# Mutating a helical minibinder against CheW

The starting design is a 63-residue minibinder that lays helices 1 and 3 against the chemotaxis protein CheW from Methanomicrobiales.

Target sequence: MDGYIEIVDFELGGEHYALDIHLVREIVEMKPITEIPRTPPYIKGIMNLRGEITTILSLNELLSVPEKMDGDRKIIVLVPETSQGSNVGMIVDDVHSVMHVPESDIDLSREGYGDEVTDYLRGIIKIRREGGGEEDELTSLILWLDMKRLLENFFADAART

Starting binder: MESLPQLLLELQKAANNGGAEEVEKFVKSVKEDIKGNEELREEYGEILEEYAKALIKFLKENQ

The two are predicted to dock like this:
């Protein structure tokens, strides 16, 4: 008996990614970001969201994926528990939909990938469409991110032991 | 010492929880912790000050 996961489908650099919906507090439109000089390039600045200061990151920069400057970019705001109680929002190139995905449609293999993006994947979601013919057809792949691992790697306190 | 990105998130929490006063306290505490470490002073010091200044300005303007 297989379980399901619920994810938000979004884009970075023309590729589809997934983030577990339980990590998402809300998705908002781009608004002016107050930039802060000399921060790492993935820290875009701060924004006021309903009276709370939120740090805005570029997920493209974190994963070394090109930005699409002509898109209708969105901010995925994470639940504070994902970022140790801090308010964090992630800029992405676009957000599509919430999906229910059977675990049987997910390839959990982590062997042999070797680049930065693959190091932060929980798996690859295989999307199949019931075709006009008689068979299910693999139509797309969605890269399922391990957001906690990504944030831990960039924000982890390895020096405080 | 926490990484610089983590320290910036802690400053944001300080701003949200305690306003400008808590931001100032946090920056002072971190600067004391790193004052004997030239590498960390060079890497962290100015950025922390700029981030704190931006947070305080942001708090004033959004009151």
């Amino acid at each position: 008996m297989d379980g399901y996961i619920e994810i938000v489908d979004f884009e970075l650099g023309g590729e589809h990614y997934a983030l577990d919906i339980h990590l998402v507090r809300e998705i908002v439109e781009m608004k002016p970001i107050t930039e802060i000089p000399r921060t790492p390039p993935y820290i875009k600045g701060i924004m006021n969201l309903r009276g709370e200061i939120t740090t805005i990151l570029s997920l493209n920069e974190l994963l070394s994926v090109p930005e699409k400057m002509d898109g209708d970019r969105k901010i995925i705001v994470l639940v504070p528990e994902t970022s140790q109680g801090s308010n964090v929002g992630m800029i992405v190139d676009d957000v599509h939909s919430v999906m229910h995905v059977p675990e049987s449609d997910i390839d959990l293999s982590r062997e042999g990938y070797g680049d930065e993006v693959t190091d932060y994947l929980r798996g690859i979601i295989k999307i199949r469409r019931e075709g006009g013919g008689e068979e299910d057809e693999l139509t797309s792949l969605i890269l399922w991110l391990d957001m906690k691992r990504l944030l831990e790697n960039f924000f982890a306190d390895a020096a405080r032991t | 010492m926490e990484s610089l990105p983590q320290l910036l998130l802690e400053l944001q929490k300080a701003a949200n929880n305690g306003g400008a006063e808590e931001v100032e306290k946090f920056v002072k505490s971190v600067k004391e912790d790193i004052k004997g470490n030239e590498e960390l002073r060079e890497e962290y010091g100015e950025i922390l000050e700029e981030y704190a200044k931006a947070l305080i300005k942001f708090l004033k303007e959004n009151q």

On helix 1, L9 rests against target T55, S86, V88 and F155, while Q12, K13 and N16 make hydrogen bonds. On helix 3, Y51, A54, L55, F58 and L59 cover a largely hydrophobic patch around target I36, I46 and I53, and binder E46 forms a salt bridge with target R38.

All structures and binding changes here are predictions, and none has been measured. Each design is compared with the reference, the best so far, which is initially the starting binder.

## L55Y and F58R

Predicted affinity decreases with L55Y and F58R. Tyrosine keeps the leucine's contacts and adds target I36. Arginine hydrogen-bonds to target T34 and N48 but leaves I46, and its charge may be a poor exchange for hydrophobic cover there.

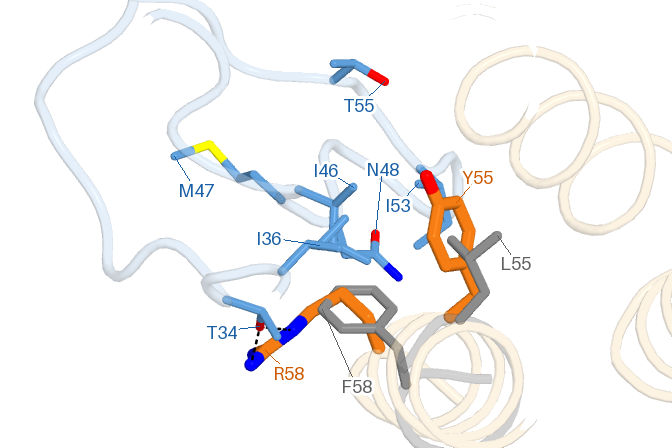
F58R and L55Y near target T34, I36, I46 and I53, with old side chains gray, new ones orange and target residues blue. Dashes in these pictures mark polar contacts in a single prediction; the text counts only contacts that most of the models share.

## N16Y, Y51G and F58N

Combining N16Y, Y51G and F58N is expected to hurt badly, and the binder cannot be placed reliably. Two rings that covered the target's isoleucines are gone, as is the amide that lay beside target I53. Any of these losses could matter.

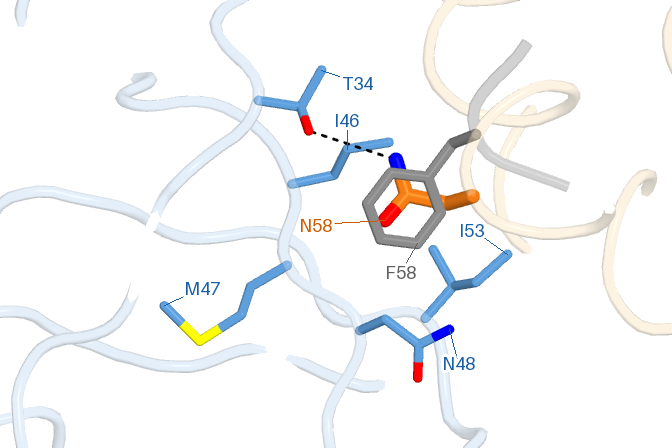
F58N with target T34, I46, M47, N48 and I53.

## L9I and F58Y

L9I with F58Y is predicted to be strongly deleterious. Isoleucine, branched closer to the backbone, loses target T55 and V88 and the hydrogen bond to S86. Tyrosine gains a hydrogen bond to target N48 but gives up T34 and M47, so both changes look conservative yet thin the packing.

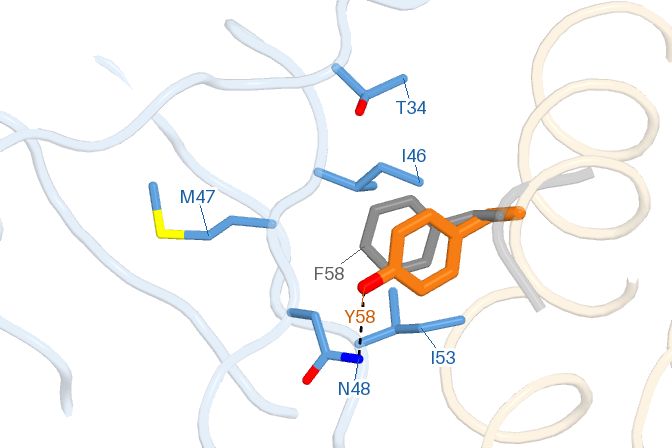
F58Y beside target T34, I46, M47, N48 and I53.

## L8A and Y51F

The L8A and Y51F pair is computed to be unfavorable. Binder L8 only grazes target T39 and I43, and alanine retains just the latter. Phenylalanine gains target I46 but lacks the hydroxyl that bonded to T55. Either that bond or the leucine's bulk may be missed.

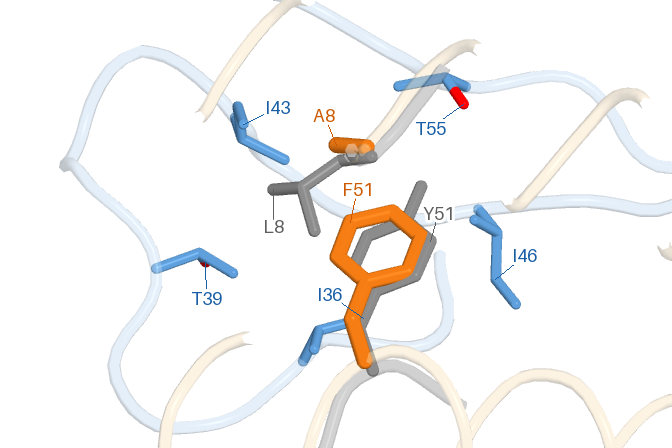
Y51F and L8A near target I36, T39, I43, I46 and T55.

## E10K, N16Q and E46D

Together, E10K, N16Q and E46D are expected to reduce affinity. Position 10 stays clear of the target, aspartate preserves the salt bridge to target R38, and glutamine adds a hydrogen bond to the backbone of target G51. Binder Q12 trades packing against target N87 for more hydrogen bonding. These contacts do not readily explain the decline.

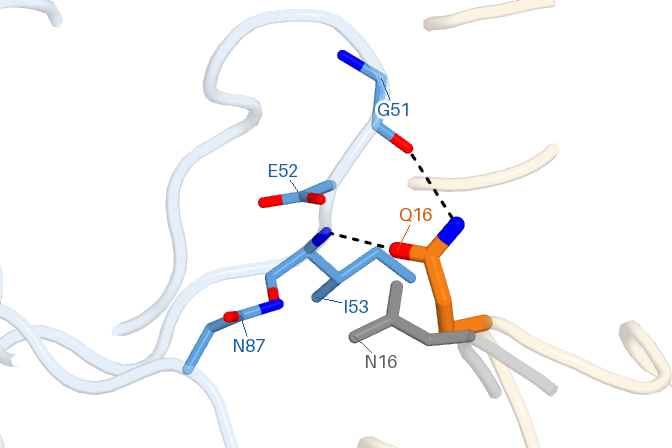
N16Q with target G51, E52, I53 and N87.

## L9Y and I47M

Predicted affinity falls with L9Y and I47M. Tyrosine lies against target G85 and S86, away from V88 and F155, and binder K13 loses its hold on that loop. The ring may fit the leucine's site poorly. Methionine, meanwhile, exchanges target R38 for T39.

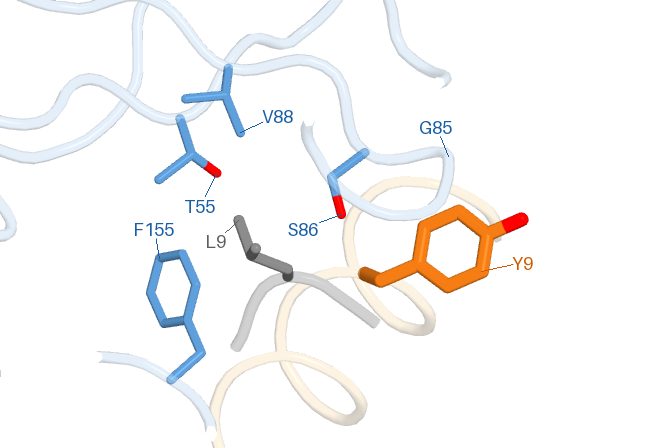
L9Y among target T55, G85, S86, V88 and F155.

## A54K and L59F

A54K plus L59F is predicted to be deleterious. Lysine meets target T34 instead of I36, and phenylalanine fails to keep the leucine's contact with target I53. Binder Y51 and L55 also lose interactions, suggesting that the extra bulk disturbs the seating of helix 3.

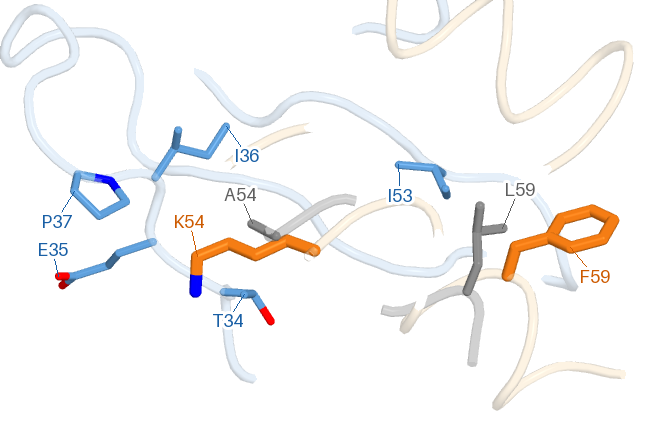
A54K and L59F near target T34, I36 and I53.

## L9E and E46R

L9E and E46R are computed to be highly unfavorable, leaving the binding mode uncertain. In the reference arrangement, glutamate would put a charge against hydrophobic target V88 and F155, while arginine would face target R38, probably turning attraction into repulsion.

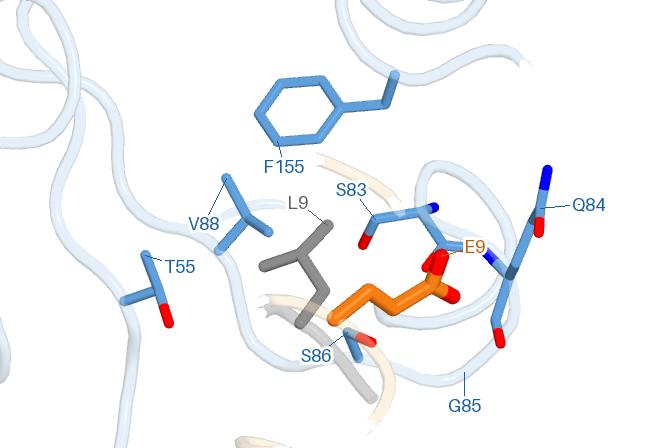
L9E laid onto the reference pose, near target T55, S86, V88 and F155.

## L8E, A15V and L59S

A large drop in predicted affinity follows L8E, A15V and L59S, and no dependable complex emerges. Glutamate would sit near target I43, valine adds bulk beside target I53, and serine removes hydrophobic cover from that same isoleucine. The changes could also destabilize the binder's own helices.

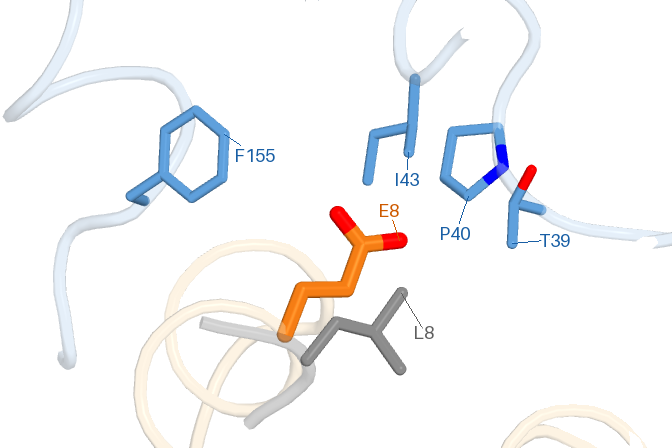
L8E superimposed on the reference pose, with target T39, P40, I43 and F155.

## P5R and Q12M

P5R with Q12M is expected to reduce affinity sharply, with no trustworthy placement of the binder. Arginine replaces a nonpolar contact with target F155, and methionine cannot reproduce the glutamine's side-chain hydrogen bonding at target T55 and N87.

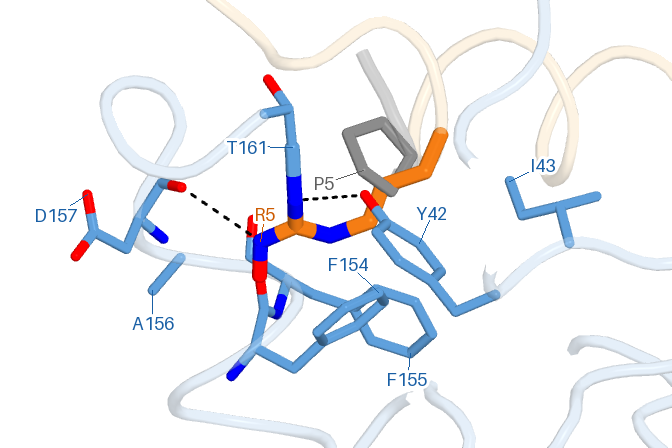
P5R near target Y42, F154, F155 and D157.

## Q12Y and F58H

The prediction for Q12Y and F58H is strongly unfavorable, and the docking is again unresolved. Tyrosine is probably too bulky to follow the glutamine's hydrogen-bonding geometry, while histidine brings polarity to the surface of target I46 and I53.

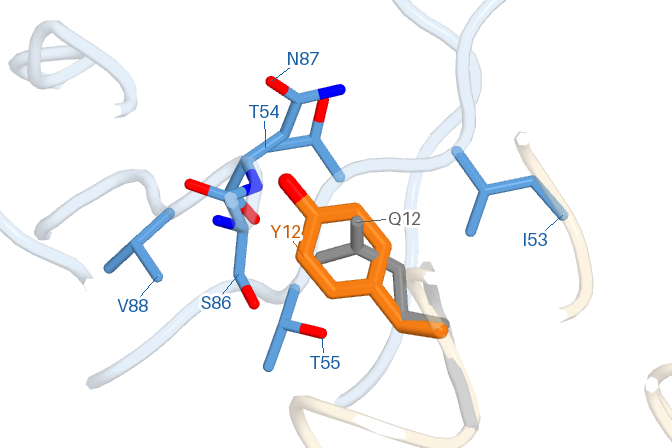
Q12Y overlaid on the reference pose, beside target I53, T55 and N87.

## L8F, L9I and Y51F

L8F, L9I and Y51F are expected to hurt. The new ring at position 8 makes fuller contact with target T39 and I43. However, isoleucine again misses target T55 and V88, and binder F51 retains only target I36, so the added packing apparently fails to compensate.

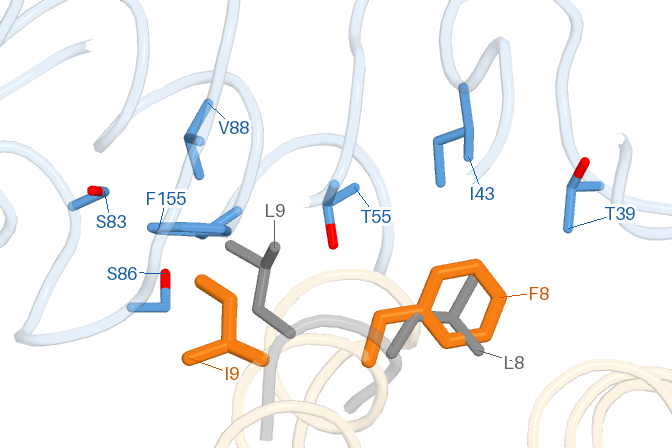
L9I and L8F near target T39, I43, T55, V88 and F155.

## E39K and F58M

Predicted affinity increases greatly with E39K and F58M, and this design becomes the reference. Methionine gives up target T34 but keeps I46, M47, N48 and I53, while binder N62 gains a hydrogen bond to the backbone of target G51. A flexible nonpolar chain may fit better than a ring. Binder K39 makes no persistent contact but could act through charge or helix stability, so the credit cannot be divided.

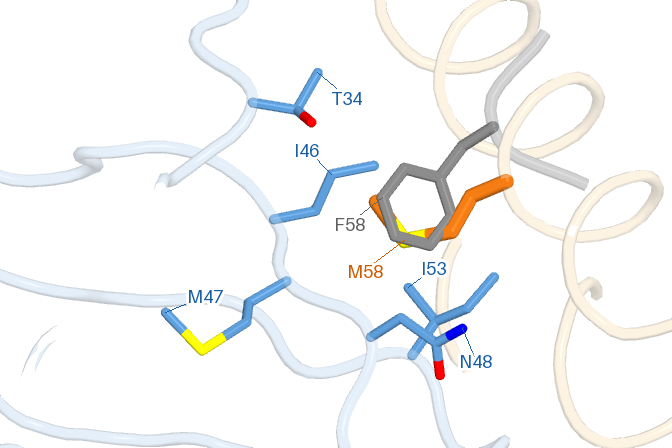
F58M against target T34, I46, M47, N48 and I53.

## Q6M and Q12N

Against the new reference, Q6M with Q12N is predicted to be deleterious. Methionine finds target Q84. Asparagine bonds to target T55 and the I53 backbone but loses N87, perhaps because it is too short to span the site as glutamine does.

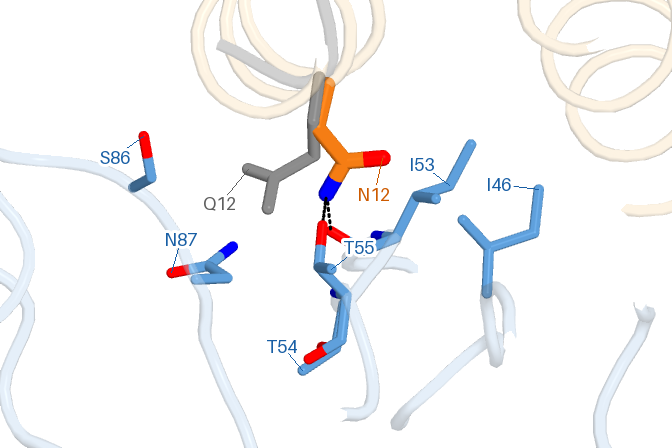
Q12N with target I53, T55 and N87.

## L8Y, I47V and E50S

L8Y, I47V and E50S lower predicted affinity substantially. Tyrosine settles against target T39 and I43, valine keeps target R38, and serine remains at the margin. Binder A54 loses target I36, but the contacts hardly account for so large a change.

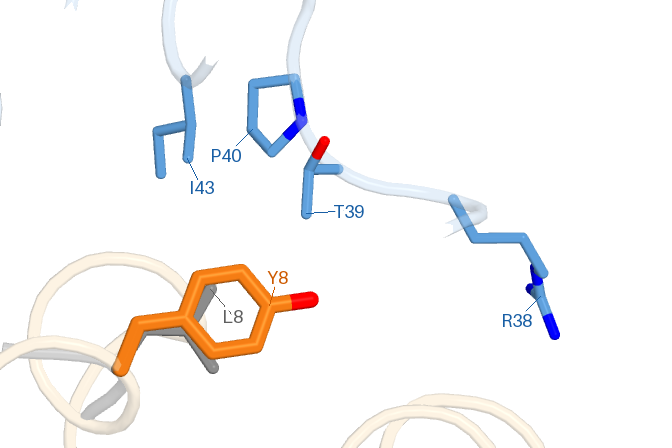
L8Y near target R38, T39, P40 and I43.

## Q12M and M58G

Q12M and M58G are computed to be very unfavorable. The binder shifts, and M12 lies against target I46, I53, T54 and T55 without the glutamine's hydrogen bonds. Glycine offers only a backbone bond to target N48, giving up the methionine's packing and possibly weakening helix 3.

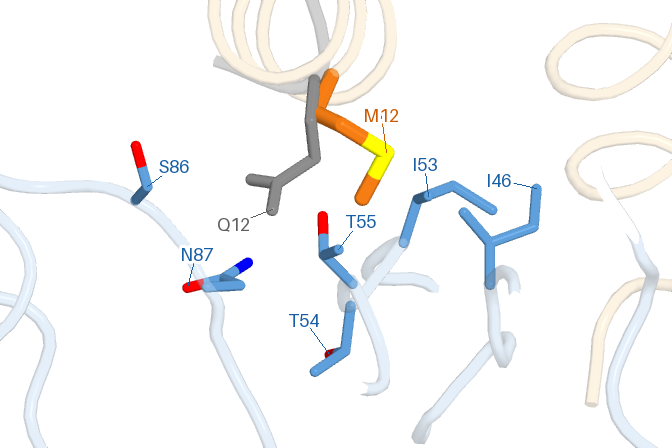
Q12M among target I46, I53, T54, T55 and N87.

## P5W and Q6D

P5W with Q6D is expected to reduce affinity. Tryptophan spreads across target I43, T55, L57, V88 and F155, and aspartate bonds to target Q84. Yet binder L9 loses target T55 and F155, suggesting that the indole competes with an existing anchor.

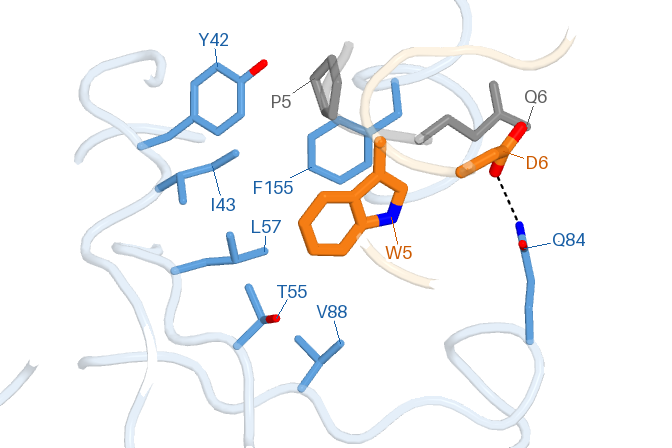
P5W and Q6D near target I43, T55, Q84, V88 and F155.

## K13T, M58V and L59F

Predicted affinity decreases with K13T, M58V and L59F. Threonine loses the lysine's hydrogen bond to the backbone of target Q84. Valine touches target T34 but no longer I53, which the phenylalanine does contact. Binder Y51 and A54 also lose interactions, so both helices may sit less well.

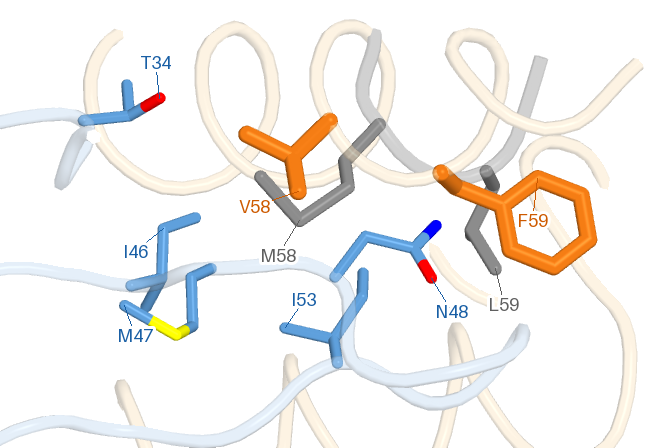
M58V and L59F with target T34, I46, M47, N48 and I53.

## Q6M, I47V and Y51F

Q6M, I47V and Y51F are predicted to be beneficial, and all three are kept. Methionine contacts target Q84, and valine adds target T39 to R38. Phenylalanine retains target I36 and I46 but loses T39 and the bond to T55, so valine may be covering what the ring vacates. Each mutation appeared earlier in a design with lower predicted affinity, which shows how hard it is to judge one apart from its partners.

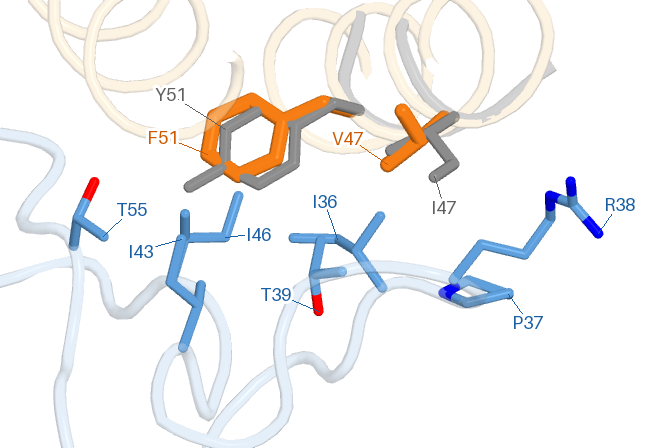
Y51F and I47V near target I36, R38, T39, I46 and T55.

## The best design and what CheW favors

The best design carries Q6M, E39K, I47V, Y51F and F58M. Its interface is modelled with confidence, and its predicted affinity is far above that of the start.

Final binder: MESLPMLLLELQKAANNGGAEEVEKFVKSVKEDIKGNEKLREEYGEVLEEFAKALIKMLKENQ

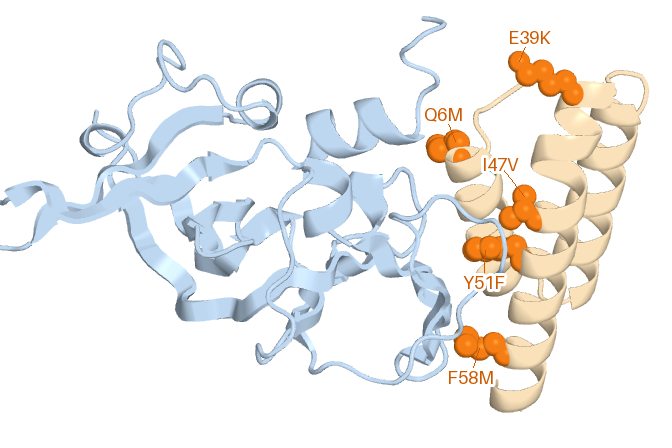
The final complex, with the target pale blue, the binder pale orange and mutated side chains as orange spheres.

On helix 1, the predictions favor leucine at position 9 against target V88 and F155, glutamine at 12 bridging target T55 and N87, and K13 and N16 bonding to the target backbone. Every design that replaces L9 or Q12 has lower predicted affinity, though always with other mutations present.

On helix 3, they favor nonpolar cover for target I36, I46 and I53: phenylalanine at binder position 51, alanine at 54, leucine at 55 and 59, and methionine at 58. At the edges, they favor an acid at binder position 46 facing target R38 and asparagine at 62 beside target N48 and G51, with M6 and V47 as supporting contacts.

The predictions argue against charge on the hydrophobic patches, polar or very small residues at position 58, and large rings that gain contacts by displacing their neighbors.